Substitutions in a minibinder against a PhnB-like protein

The target is a PhnB-like domain-containing protein from Bacillota.

Target sequence: MVTPYIIFYRQCEEAMDYYEKIFSGKNKEILRYNDYIPDGVTEDVSNYVLHGKMELFDTEITFADEFSKPVVSGNNIHLTIHPSDLAEGTKMYNELKEKGEVFLPPTETFYSPLHTVVQDKFGIVWNIIVI

Starting binder sequence: HSLPEIFAEQIKKANPKEAAELAQTIFSIIQELVEQFHKAKSKKERKEILRQMVIYIVLLVYAAAKADTPEGEARVLIARDLFADNVKIDKQ

Here is the predicted structure of the unmutated complex.
Amino acid sequence: MVTPYIIFYRQCEEAMDYYEKIFSGKNKEILRYNDYIPDGVTEDVSNYVLHGKMELFDTEITFADEFSKPVVSGNNIHLTIHPSDLAEGTKMYNELKEKGEVFLPPTETFYSPLHTVVQDKFGIVWNIIVI
Amino acid sequence: HSLPEIFAEQIKKANPKEAAELAQTIFSIIQELVEQFHKAKSKKERKEILRQMVIYIVLLVYAAAKADTPEGEARVLIARDLFADNVKIDKQ
């Protein structure tokens, strides 16, 4: 089994909340730096995610913040998801495309009523195929 | 000055090679804290060790970023996973 571990530059919690809402994520857990050092020794990083996890569809995904050095997003890794019907897939597409980039607009094919590919505002590429 | 404060000052002044050496040293301290966590006999001791681990993980992130090496990035990922595992154990 291969599972994603996604690093965000200081936006991990925002991204996790975003995906939780869009994909109806389950079992969201976040460990923050300030959960263990309340004084402010690390006040400038205290709210960042040290380690997070959440289940999206049938996959547990690990999340974390990088806070010292920007991360680089590419276009060569796509996360494939299968919404349960056309309405759900269309809704996810419309939400993910906001401030993102559409690689493949919603397209009907012989294998799917909706295939679309979107890079979201956090740089993650979603390959959406309704089956 | 505490050991973490000394490391913070050293990281600020370090060139990439010195930062890589600091990252290695800081990572070794985190590994020792993991061993101490497994030997701890009370929740109070475990919570104190977890607090120390977070402080050194912050230092590790800064040192690794300055070193800018794949090895440094790997150490950060490992340290985060070790911390999360210890938190899970402490909650049991």
């Amino acid at each position: 089994m291969v599972t994603p571990y996604i690093i965000f530059y200081r936006q991990c919690e925002e991204a996790m909340d975003y995906y939780e809402k869009i994909f109806s994520g389950k079992n969201k857990e976040i460990l923050r730096y300030n959960d263990y050092i309340p004084d402010g020794v690390t006040e400038d990083v205290s709210n960042y995610v040290l380690h997070g996890k959440m289940e999206l569809f049938d996959t547990e995904i690990t999340f974390a913040d990088e806070f010292s050095k920007p991360v680089v997003s590419g276009n060569n890794i796509h996360l494939t998801i299968h919404p349960s019907d056309l309405a759900e897939g269309t809704k996810m597409y419309n939400e993910l495309k906001e401030k993102g980039e559409v690689f493949l607009p919603p397209t009907e094919t012989f294998y799917s009523p909706l295939h679309t590919v979107v890079q979201d505002k956090f740089g993650i590429v979603w390959n959406i195929i309704v089956i | 000055h505490s050991l973490p404060e000394i490391f913070a000052e050293q990281i600020k002044k370090a060139n990439p090679k010195e930062a890589a050496e600091l990252a290695q040293t800081i990572f070794s301290i985190i590994q020792e804290l993991v061993e101490q966590f497994h030997k701890a006999k009370s929740k109070k001791e475990r919570k104190e060790i977890l607090r120390q681990m977070v402080i050194y993980i912050v230092l590790l992130v800064y040192a690794a970023a300055k070193a800018d090496t794949p090895e440094g990035e790997a150490r950060v990922l490992i340290a985060r996973d070790l911390f999360a595992d210890n938190v899970k154990i402490d909650k049991q």

All structures and effects on binding described here are computed predictions, not measurements.

The first variant combines L50V, V58P and R80Y. Binder Leu50 rests on target Tyr36 and Val58 on target Tyr33, while Arg80 lies against target Leu50 and Ala64 and hydrogen-bonds to the backbone of target Asp65. This variant is predicted to bind far more weakly than the parent sequence. No reliable bound arrangement emerges. Proline may disrupt helix 3 and tyrosine may fit poorly, but the effects cannot be separated.

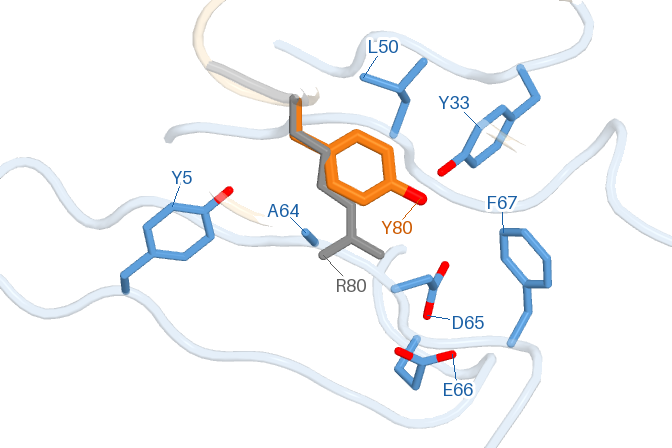
R80Y laid onto the parent's pose, with the old side chain gray, the new one orange, and target residues including Leu50, Ala64 and Asp65 blue. The close-ups each come from a single predicted structure, whose polar contacts are dashed; the description keeps to bonds found in a majority of the models.

R80L changes only the arginine that reaches the target's Asp65 backbone. As a result, much of the predicted affinity is lost. Again the binder finds no dependable placement. Leucine keeps a hydrocarbon surface but has no side-chain hydrogen-bond donor, suggesting that packing alone is insufficient here.

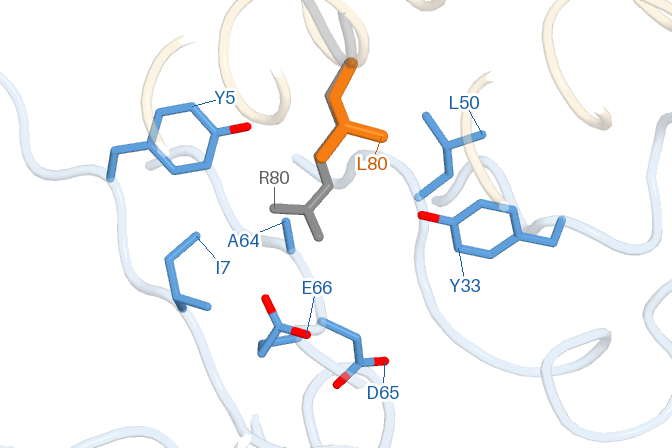
R80L laid onto the parent's pose, near target Leu50, Ala64 and Asp65.

I55T replaces a helix 3 isoleucine with no consistent target contact. Predicted binding afterward is on par with that of the parent sequence. Threonine meets target Pro38, apparently to little effect, and Ile55 stays.

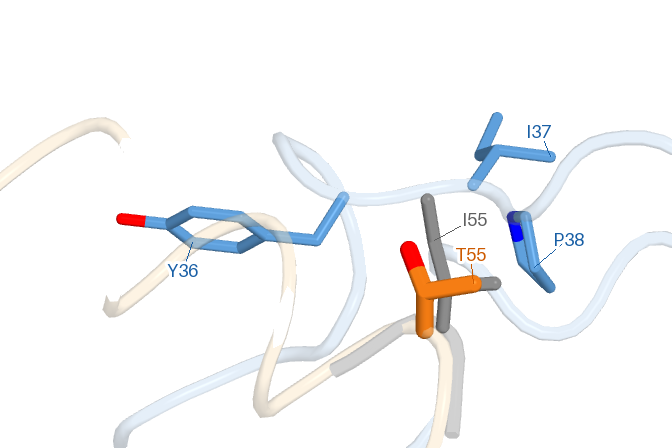
I55T beside target Tyr36, Ile37 and Pro38.

Y62R replaces a helix 3 tyrosine lying against target Phe67 and Ser68. Given this substitution, predicted binding rises. Arginine trades those contacts for a salt bridge with target Asp44, and a long cationic side chain plausibly suits this acidic loop. The variant becomes the parent sequence.

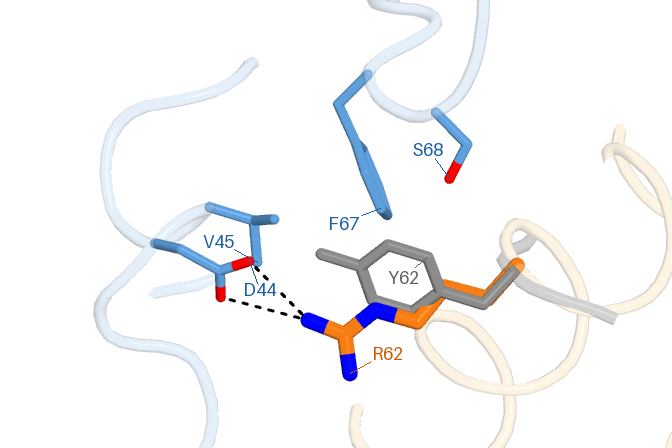
Y62R with target Asp44, Val45, Phe67 and Ser68.

A65D puts a carboxylate where the binder's alanine touches target Lys69. It is predicted to be binding-neutral. Aspartate keeps that contact and also touches and hydrogen-bonds to target Ser68. The bond may only repay the cost of shedding water, and Ala65 is retained.

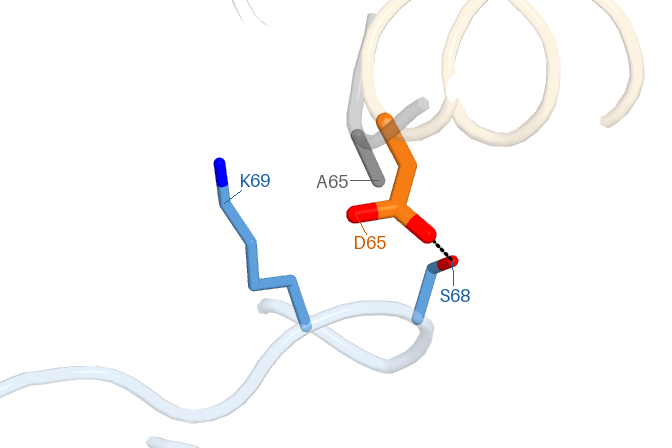
A65D with target Ser68 and Lys69.

R62A, E73S and F83I come together. Binder Arg62 and Glu73 form salt bridges with target Asp44 and Lys69, respectively, and Phe83 sits against target Leu31, Tyr36 and Leu50. The variant is predicted to show weaker binding than the parent sequence. Both bridges vanish, Ala62 only grazes target Ser68, and Ile83 keeps just target Leu50. Binder Lys88 also approaches the like-charged target Lys53. Any of these changes could contribute, and the set is discarded.

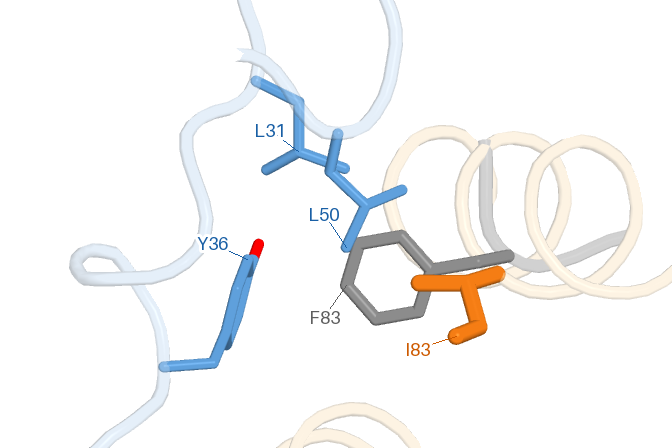
F83I with target Leu31, Tyr36 and Leu50.

D68N removes the charge from a binder loop aspartate paired with target Lys69. As a result, predicted affinity is neither gained nor lost. Asparagine hydrogen-bonds to the same lysine, so a neutral polar partner seems sufficient. Asp68 stays.

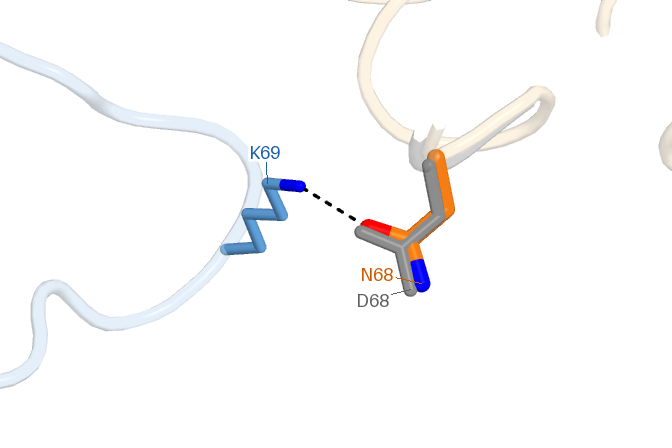
D68N with target Lys69.

I57F enlarges a helix 3 residue that only brushes target Tyr33 and Leu50. Predicted binding afterward is worse than that of the parent sequence. The ring settles against both, and binder Lys91 gains a salt bridge with target Glu29. However, binder Leu77, Arg80 and Phe83 lose their respective contacts with target Tyr5, Leu50 and Leu31. The added bulk may push helix 4 out of place, and Ile57 is kept.

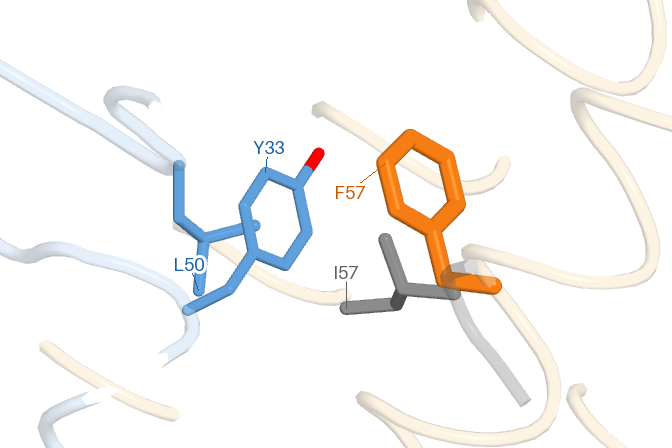
I57F with target Tyr33 and Leu50.

V87M replaces a helix 4 valine resting on target Leu31 and Tyr36. Given this substitution, modelled binding drops. Methionine touches the same residues, so the contacts do not explain the decline. Val87 remains.

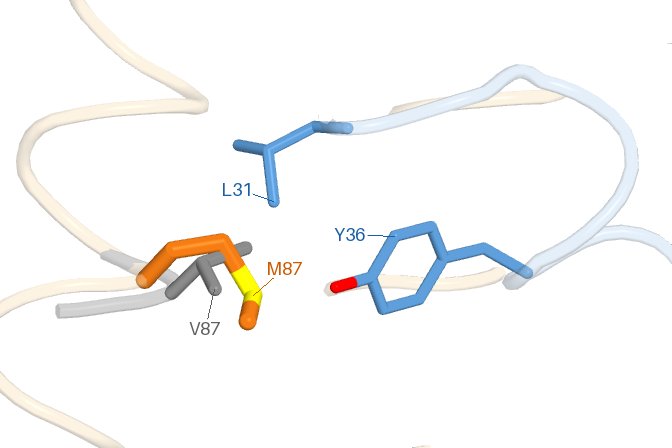
V87M with target Leu31 and Tyr36.

R80E reverses the charge of the binder residue that touches target Leu50 and Ala64 and bonds to the Asp65 backbone. It is a large predicted loss for binding, and no trustworthy complex forms. Glutamate, like leucine, cannot donate a side-chain hydrogen bond, and it would bring negative charge near target Asp65. Arg80 stays.

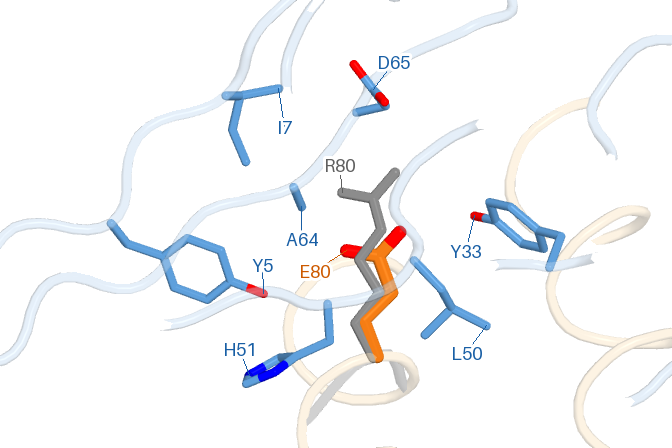
R80E laid onto the parent's pose, near target Leu50, Ala64 and Asp65.

D81S shortens a helix 4 aspartate that hydrogen-bonds to target Tyr5 and His51. The variant is expected to bind about as well as the parent sequence. Serine makes no lasting contact, which suggests that those bonds add little net stability. The substitution is not carried forward.

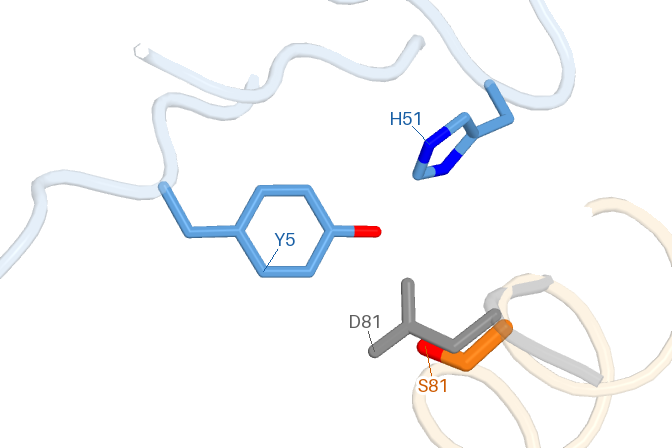
D81S with target Tyr5 and His51.

V54A trims a helix 3 valine in contact with target Tyr33, Tyr36, Ile37 and Leu50. As a result, predicted affinity is gained. Alanine keeps only Ile37, but binder Ile57 now presses on target Tyr33 and Leu50, and binder Val58 reaches target Phe67. The smaller residue probably lets the helix seat more closely. This variant becomes the parent sequence.

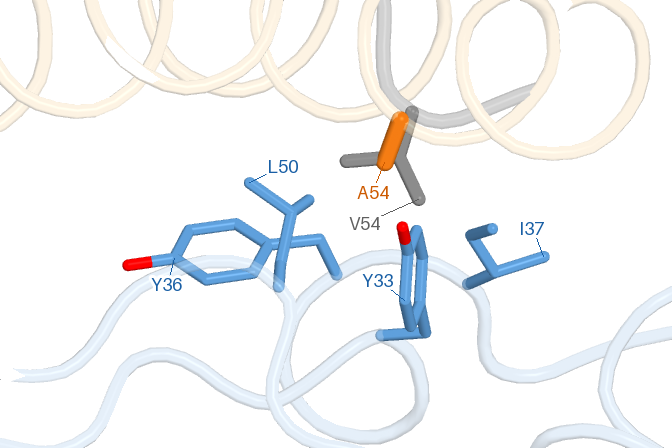
V54A with target Tyr33, Tyr36, Ile37 and Leu50.

A54G removes the remaining methyl group, which touches target Ile37. Predicted binding afterward is worse than that of the parent sequence. Glycine only skims target Tyr33 and Ile37, and binder Ile57 loses target Leu50. Alanine is kept, and seems to balance clearance with packing while supporting the helix better than glycine.

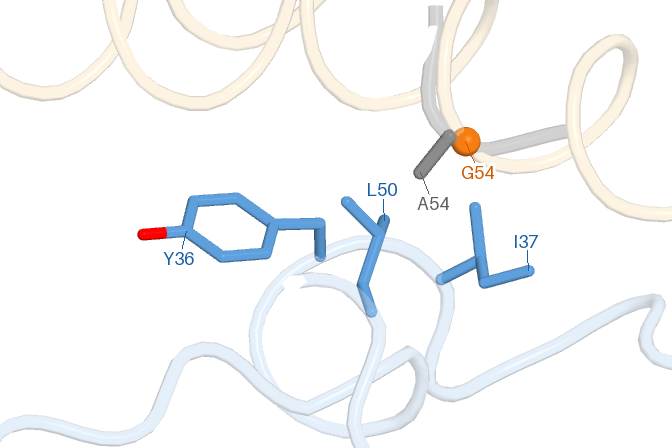
A54G with target Tyr36, Ile37 and Leu50.

E48K, L50E and I55K all alter helix 3. Binder Glu48 has no regular target contact, Leu50 rests on target Tyr36, and Ile55 now touches target Ile37. Given these substitutions, predicted binding drops. Lys48 and Glu50 make no stable contact, while Lys55 meets target Tyr36 and Pro38. Binder Ala54 loses target Ile37, Phe83 loses target Tyr36, and the Arg62 bridge breaks. Binder Ala8 meets target Gly40, and binder Glu5 comes against the like-charged target Asp39. Charges probably suit this nonpolar patch poorly, though no single substitution is isolated, and none is kept.

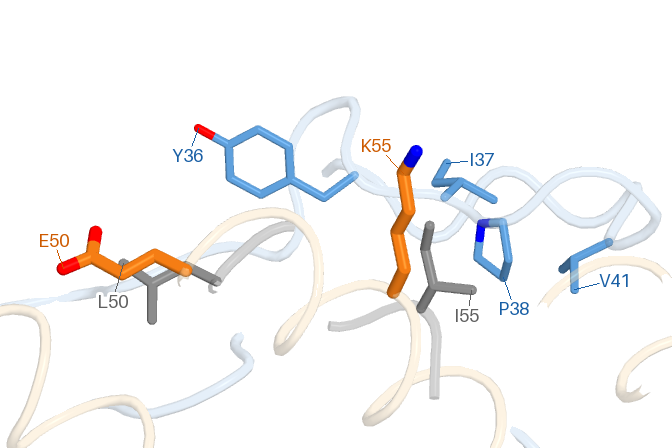
I55K and L50E with target Tyr36, Ile37, Pro38 and Val41.

H1Q, L77N and N86V are tried together. Binder Leu77 in helix 4 touches target Tyr5, while His1 and Asn86 have no persistent target contact. The combination is a predicted gain for binding. Asn77 still touches Tyr5, and Gln1 and Val86 remain uninvolved. Binder Ile55 gains target Val41, while Arg62 loses its bridge to target Asp44, so that bridge appears dispensable here. The contacts do not clearly explain the gain or assign it to one substitution. All three enter the parent sequence.

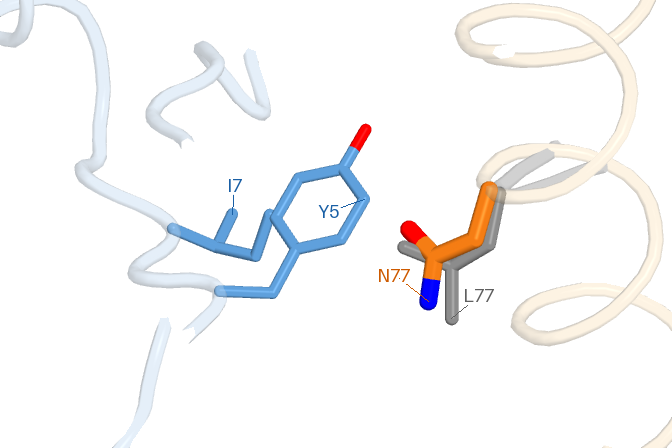
L77N with target Tyr5 and Ile7.

R80K keeps the positive charge of the arginine lying on target Leu50 and Ala64 and bonded to the Asp65 backbone. The variant is predicted to show weaker binding than the parent sequence. Lysine retains Leu50 and the hydrogen bond but loses Ala64, and binder Arg51 loses target Pro38. A cationic donor seems to preserve the binding arrangement, with arginine's broad, flat tip filling the site better. Arg80 stays.

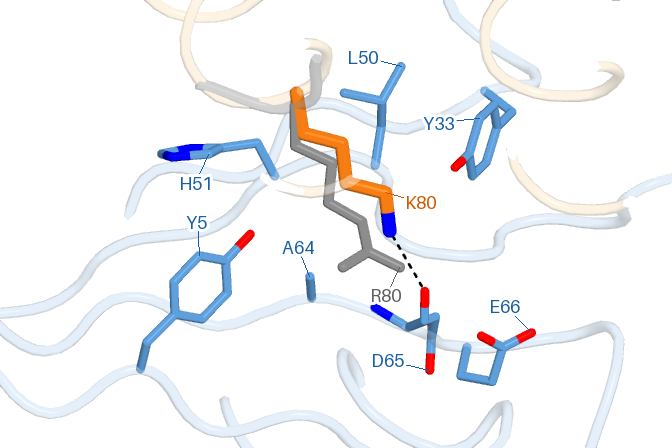
R80K with target Leu50, Ala64 and Asp65.

K13T changes a helix 1 lysine with no sustained target contact. As a result, predicted affinity is neither gained nor lost. Threonine also lies away from the target, which likely accounts for this, and Lys13 is retained.

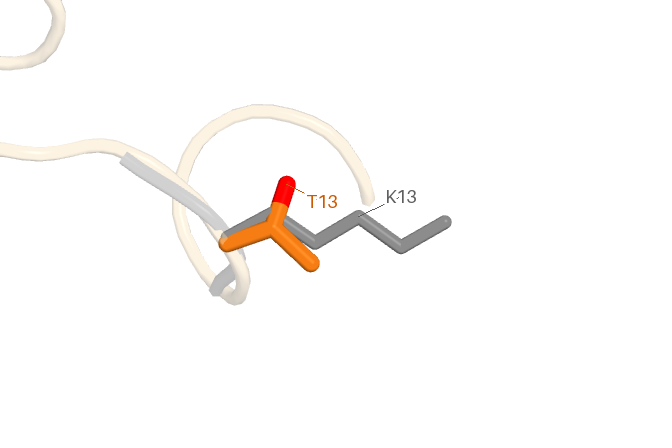
K13T, with no target residue near enough to be drawn.

The best design carries H1Q, V54A, Y62R, L77N and N86V. It is predicted to bind far better than the starting binder, with a confidently modelled interface.

Final binder sequence: QSLPEIFAEQIKKANPKEAAELAQTIFSIIQELVEQFHKAKSKKERKEILRQMAIYIVLLVRAAAKADTPEGEARVNIARDLFADVVKIDKQ

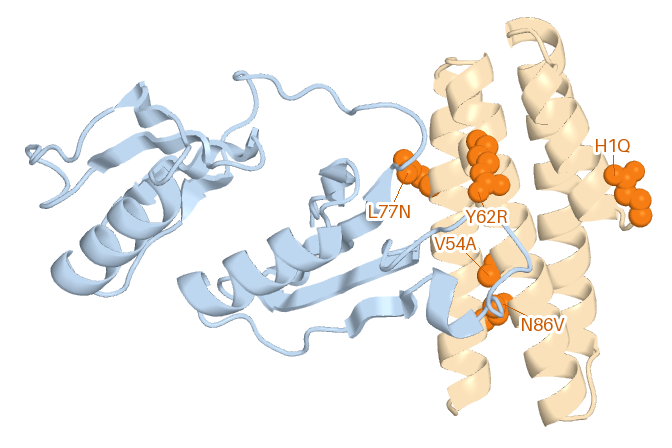
The final complex, with the target pale blue, the binder pale orange, and side chains that differ from the start as orange spheres.

The predictions favor an interface carried by binder helices 3 and 4. The clearest requirement is arginine at binder position 80, lying on target Leu50 and Ala64 and bonding to the Asp65 backbone. Lysine is a poorer fit, and leucine and glutamate are strongly disfavored.

Around it, the preferred surface is nonpolar and closely fitted. Binder Leu50, Phe83 and Val87 cover target Tyr36, and the latter two also reach target Leu31. Binder Ile57 and Val58 meet target Tyr33, while Val58 and Val61 meet target Phe67. Position 54 does best with alanine, which shares target Ile37 with binder Ile55. The things to avoid are glycine at 54, phenylalanine at 57, methionine at 87 and, more tentatively, charges at 50 and 55 or proline within helix 3.

The polar contacts at binder positions 65, 68 and 81 look more forgiving. Arginine is favored over tyrosine at 62, although its salt bridge is absent from the final model. Overall, the predictions favor side chains that let both helices sit against the target, even when an individual residue touches less of it.